# Reading a Nanobody Interface with a Bacterial Cyclase

The target is a bacterial cyclase, or possibly one domain of it: MEKRVLFDFDIEFTNGGGIQGQKFRLDIEGDDISDEELAQYIVEDMRLLMVDKVSILNKKIINEKHKRQD

Its binding site combines glycine-rich strands with hydrophobic side chains from the strands, a helix and a loop.

The starting binder is a nanobody: DVQLQESGGGLVQAGGSLRLSCAASGSTDDIQVRGWWRQAPGKEREFVARIDDGGNTVLADSVKGRFTISIDSAENTLALQMNRLKPEDTAVYYCFAIDEYMYWGQGTQVTVSS

Co-folded model of the target and the binder:
Amino acid sequence: MEKRVLFDFDIEFTNGGGIQGQKFRLDIEGDDISDEELAQYIVEDMRLLMVDKVSILNKKIINEKHKRQD
Amino acid sequence: DVQLQESGGGLVQAGGSLRLSCAASGSTDDIQVRGWWRQAPGKEREFVARIDDGGNTVLADSVKGRFTISIDSAENTLALQMNRLKPEDTAVYYCFAIDEYMYWGQGTQVTVSS
């Protein structure tokens, strides 16, 4: 049974910009993932530069299958 | 999956205007955020602007008042209106979109001559 994390995020950039997302899902290998690990993953996965702050919001561990397989 | 194609780049004199377009195709119904990044020669990529699915916009400090971001959902096309262009706006402009993944276009060159 795969576990996933459901979360919202808010990213602020150093030039006054920002990006936010809602209801994002990520497969995790353990039973949980810290906000710090999740924030680092998002920045690396999206290859974001000039990040000032990442906020993880409404985090919840779920047992939901991927909506899109392969 | 989402495919993005930019257009509208070119050469323009300082003080002039350009309008960039980004056509999106594929599975676009779940896109939450669309926008633009740019990369000038010898510099790192920088955020320019984004618009969310509610029509709310955020622009970088250096382009506020000069650039406007909009979306035509009927044509599934993102636009960046660039006014009062400066030489420092010279860059490759990349369209991006976000659903569960982040997608990038190939980029379009904007060159502003003094």

All structures here are computed, and every verdict on binding is a prediction from a modeled interface, not a measurement. Numbering is sequential along each chain, and residues are the nanobody's unless assigned to the target. Each variant is built on and compared with the baseline, the best design so far.

## CDR2, CDR3 and the target's strands

Q: What does V58L+I98L do to the starting design?

A: Predicted binding is much stronger, and this becomes the baseline. In CDR2, Val58 meets only target Gly17, while the longer leucine also covers target Gly18. In CDR3, leucine at 98 keeps target Phe24 and trades target Ile19 for Met46, while the binder's Met102 loses target Leu48. Better hydrophobic fit is plausible, though neither mutation can be credited alone.

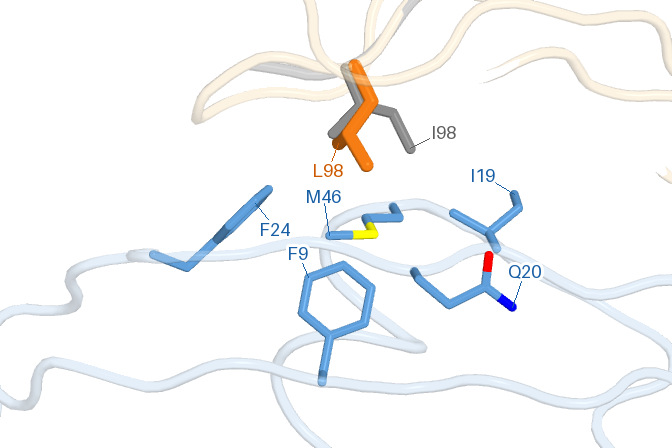
I98L near target Ile19, Phe24 and Met46, with the old side chain gray, the new one orange and target residues blue. The close-ups each come from a single predicted structure, whose polar contacts are dashed; the text goes by what most predictions agree on, which may be fewer bonds.

Q: How does L58H+L59T in CDR2 fare?

A: It ranks far lower, with no reliable bound arrangement. Leu59 only grazed target Gly16, but Leu58 covered target Gly17 and Gly18, a flat patch that polar histidine may fit poorly.

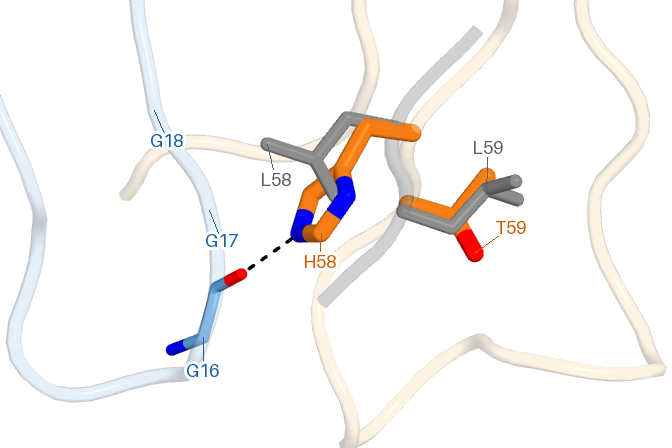
L58H+L59T beside target Gly16, Gly17 and Gly18.

Q: What follows from R50K+F96Y, spanning CDR2 and CDR3?

A: Predicted binding weakens sharply, and the binder's placement is uncertain. Lysine may not reproduce Arg50's hydrogen bond to target Gln20, and tyrosine adds a hydroxyl to a ring that rested against nonpolar target Ile19.

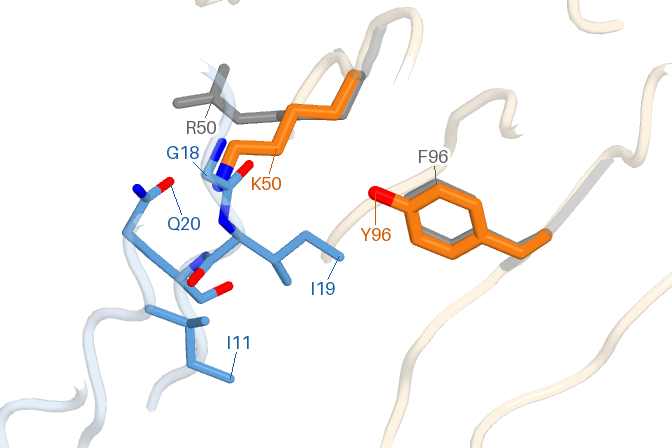
R50K+F96Y overlaid on the baseline pose, near target Ile19 and Gln20.

Q: Where does L98Y+D99M in CDR3 rank?

A: Far lower, without a dependable pose. Asp99 only brushed target Phe24, whereas Leu98 sat against target Phe24 and Met46, where tyrosine may be too bulky.

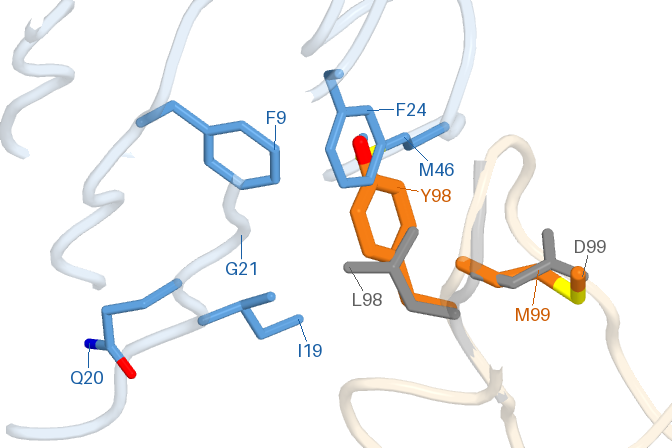
L98Y+D99M overlaid on the baseline pose, near target Phe24 and Met46.

Q: What happens with L58S+E100L?

A: Predicted binding is weaker. Ser58 hydrogen-bonds to the backbone of target Gly18, Leu100 meets target Phe24 more fully than glutamate did, and Ala60 gains target Asn15. These additions apparently do not repay the lost leucine cover over the target's glycines.

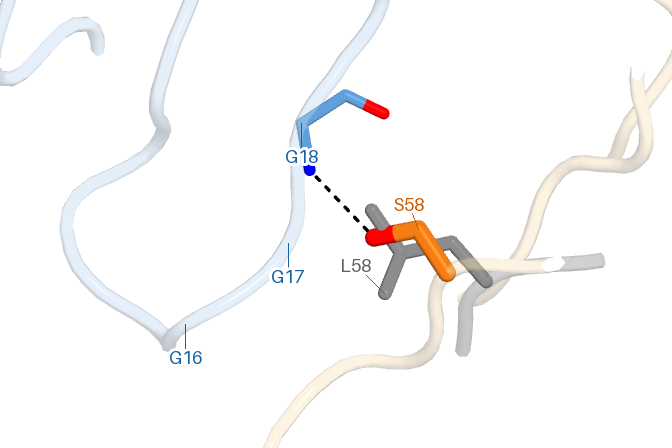
L58S beside target Gly16, Gly17 and Gly18.

Q: How does L98I+E100P compare?

A: It ranks much lower. Ile98 regains target Ile19 but gives up target Met46, and Pro100 lies against target Phe24. This fits a preference for leucine at 98, although proline could also strain the loop.

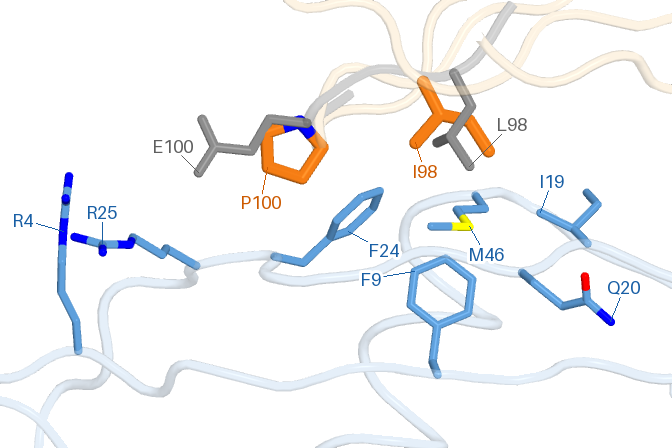
L98I+E100P near target Ile19, Phe24 and Met46.

## CDR1, CDR3 and the surface around target Phe24

Q: What is the effect of Q32L+L98Y?

A: Much weaker binding is predicted, and no trustworthy pose emerges. In CDR1, leucine cannot supply Gln32's hydrogen bond to the backbone of target Gln22. Tyrosine may again crowd the space at 98.

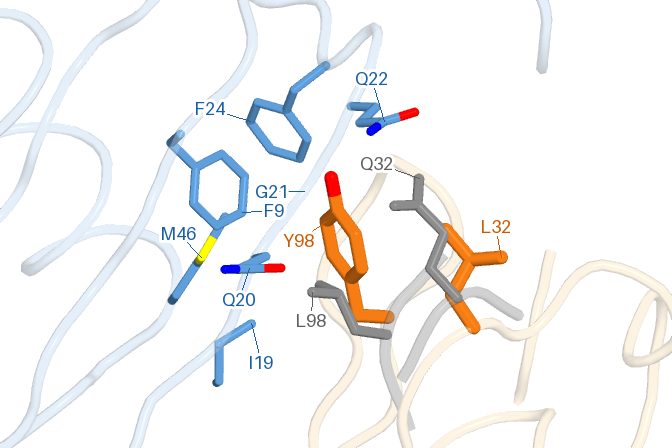
Q32L+L98Y near target Gln22, Phe24 and Met46.

Q: What about V33F+D99Y?

A: This variant ranks lower. Phe33 presses against target Gln20, which valine only skimmed, and Tyr99 stays as marginal to target Phe24 as aspartate was. The contacts do not explain the decline.

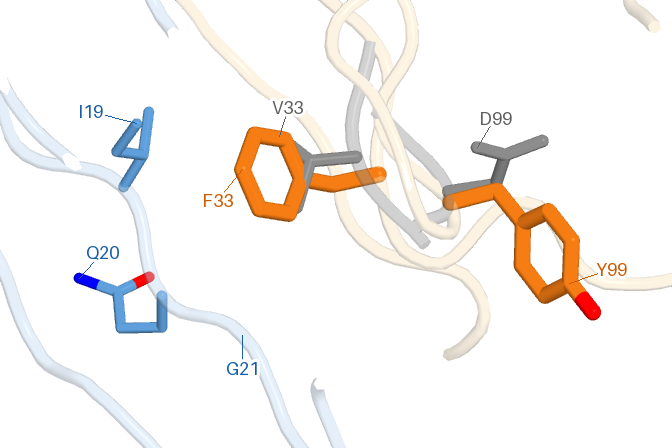
V33F+D99Y near target Ile19, Gln20 and Gly21.

Q: How does E100D+M102F change the prediction?

A: Modeled binding weakens. Asp100 loses glutamate's faint contact with target Arg25. Phe102 reaches target Ile19 and Leu48 as well as Met46, and Gln32 adds packing against target Gln22. However, Leu98 loses target Met46, suggesting that the rigid ring competes for that surface.

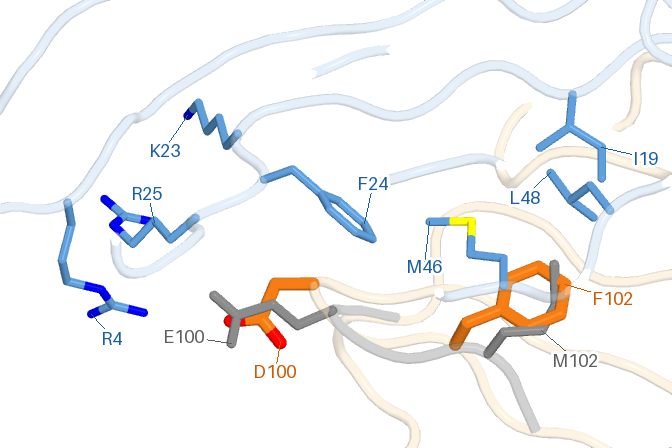
E100D+M102F near target Ile19, Phe24, Met46 and Leu48.

Q: Where does Q32I+E100I land?

A: It ranks far below the baseline and cannot be placed with confidence. Glu100 only skirted target Phe24 and Arg25. Isoleucine at 32, like leucine, lacks the amide that bonded to target Gln22, a possible shared cause.

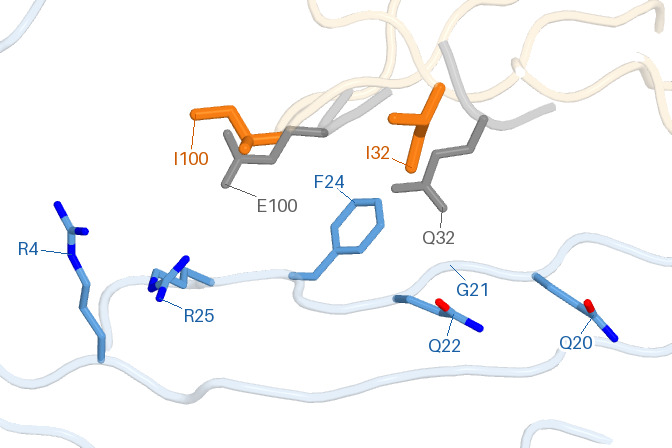
Q32I+E100I near target Gln22, Phe24 and Arg25.

Q: What comes of D99N+M102F?

A: The prediction is weaker binding. Asn99 still just grazes target Phe24. Phe102 keeps target Met46 and adds target Ile19, but Leu98 again loses target Met46, supporting the idea that the ring intrudes.

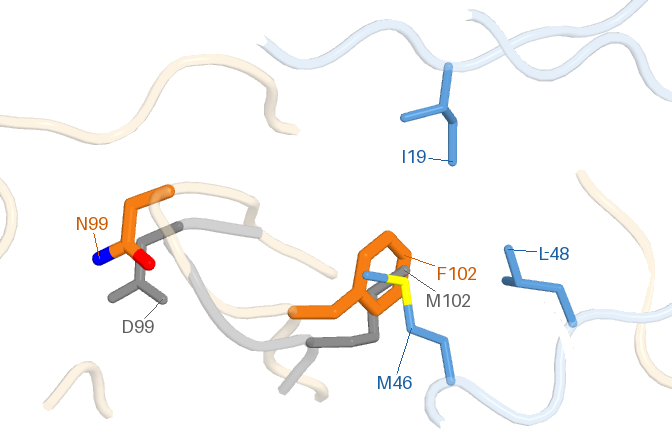
D99N+M102F near target Ile19, Met46 and Leu48.

## The target's glycine-rich strand and its neighbors

Q: How does V33T+L58S perform?

A: It ranks lower. Thr33, like valine, hardly reaches target Gln20. Ser58 again bonds to the backbone of target Gly18 while Ala60 gains target Asn15. Both serine variants suggest that nonpolar cover is worth more here than a hydrogen bond.

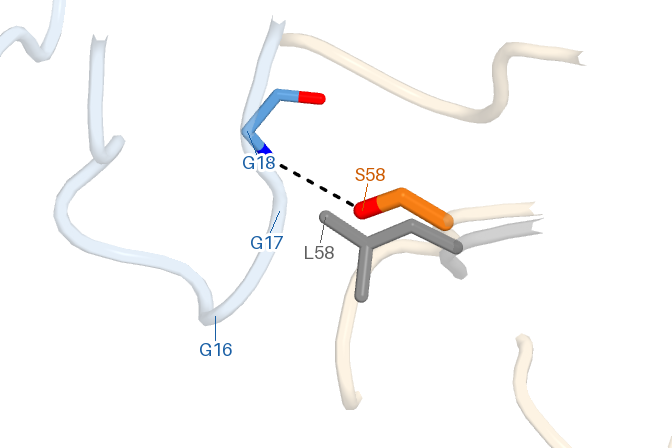
L58S alongside target Gly16, Gly17 and Gly18.

Q: What does V33S+L98D do?

A: Predicted binding falls steeply, leaving the pose unresolved. Val33 had little contact to lose, so the likelier problem is a charged aspartate facing hydrophobic target Phe24 and Met46.

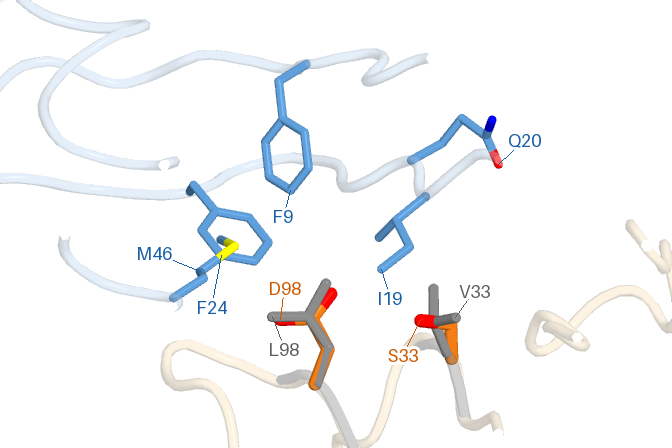
V33S+L98D overlaid on the baseline pose, near target Gln20, Phe24 and Met46.

Q: And L59Y+E100V?

A: The pair ranks lower. Tyr59 lightly touches target Gly17 in addition to Gly16, and Val100 keeps glutamate's glancing contacts with target Phe24 and Arg25. Such small differences leave the result unexplained.

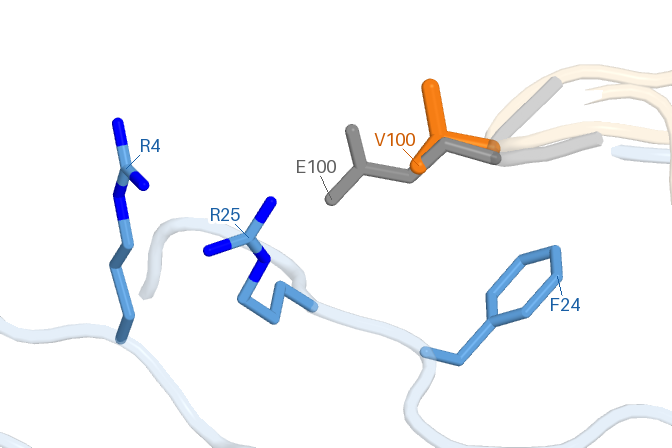
E100V near target Arg4, Phe24 and Arg25.

Q: What is predicted for L58M+F96K?

A: Far weaker modeled binding, with no settled pose. Lysine brings a charge to where Phe96 met target Ile19, and flexible methionine may cover the target's glycines less well than leucine.

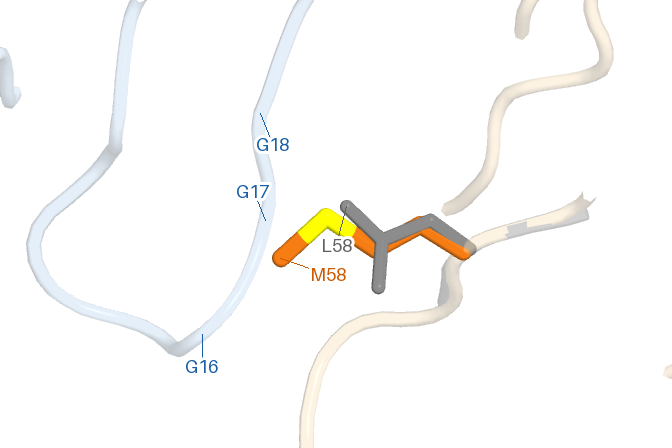
L58M overlaid on the baseline pose, beside target Gly17 and Gly18.

## CDR3 and the rim of the interface

Q: How does D99T+Y101R fare?

A: It ranks higher, and both mutations join the baseline. Thr99 brushes target Phe24 as aspartate did, and neither tyrosine nor arginine at 101 holds a lasting target contact. The contacts do not explain the gain, though loop shape or overall charge might.

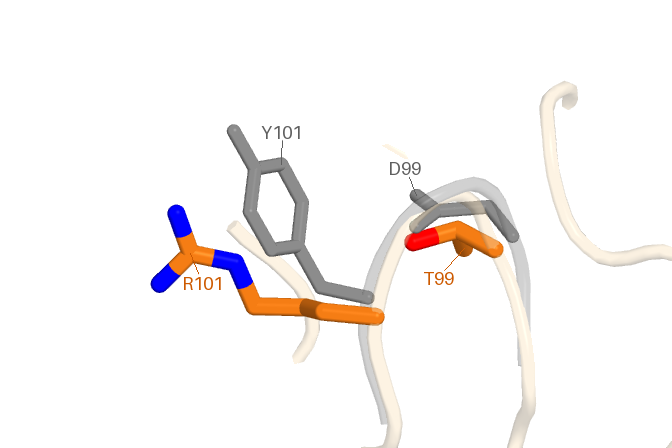
D99T+Y101R, with no target residue close enough to be drawn.

Q: What results from F96I+E100Q?

A: Predicted binding is stronger, and both mutations are kept. Where glutamate only grazed target Phe24, Gln100 rests against it and hydrogen-bonds to the backbone of target Lys23 and Arg25. Its amide can both donate and accept, which probably suits exposed backbone.

The smaller Ile96 largely withdraws from target Ile19, while the binder's Val33, Leu98 and Met102 close in on that residue. In exchange, the binder's Trp37 and Glu46 lose target Met50, and Arg50 loses a bond to the backbone of target Gly18. The two mutations' contributions cannot be separated.

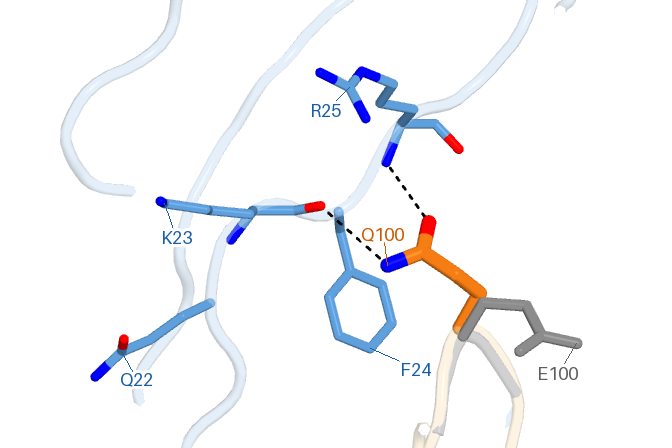
E100Q near target Lys23, Phe24 and Arg25.

## The whole interface

The best design carries V58L+F96I+I98L+D99T+E100Q+Y101R and ranks far higher than the start: DVQLQESGGGLVQAGGSLRLSCAASGSTDDIQVRGWWRQAPGKEREFVARIDDGGNTLLADSVKGRFTISIDSAENTLALQMNRLKPEDTAVYYCIALTQRMYWGQGTQVTVSS

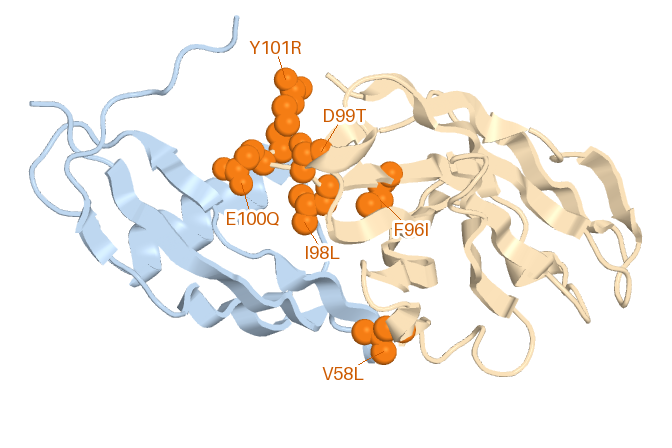
The final complex, with the target pale blue, the binder pale orange and side chains that differ from the start as orange spheres.

The predictions favor medium-sized, nonpolar side chains at the center: Leu58 over target Gly17 and Gly18, Leu98 against target Ile19, Phe24 and Met46, and Met102 sharing that patch, with Val33 and Ile96 by target Ile19. Around them, they favor hydrogen-bonding side chains: Gln32 to target Gln22, Arg50 to target Gln20, and Gln100 to target Lys23 and Arg25.

The unmutated framework also carries the modeled interface. The binder's Trp37 and Phe47 meet target Phe13, Asp61 bonds to target Asn15 through the backbone, and Trp104 lies against target Arg47.

Because mutations come in pairs, the cautions are inferences. The predictions disfavor charge at 96 or 98, aromatic bulk at 98 or 102, polar residues at 58 and aliphatic replacements for Gln32. Above all, they favor preserving the packing of Leu58 and Leu98 over adding contacts at their expense.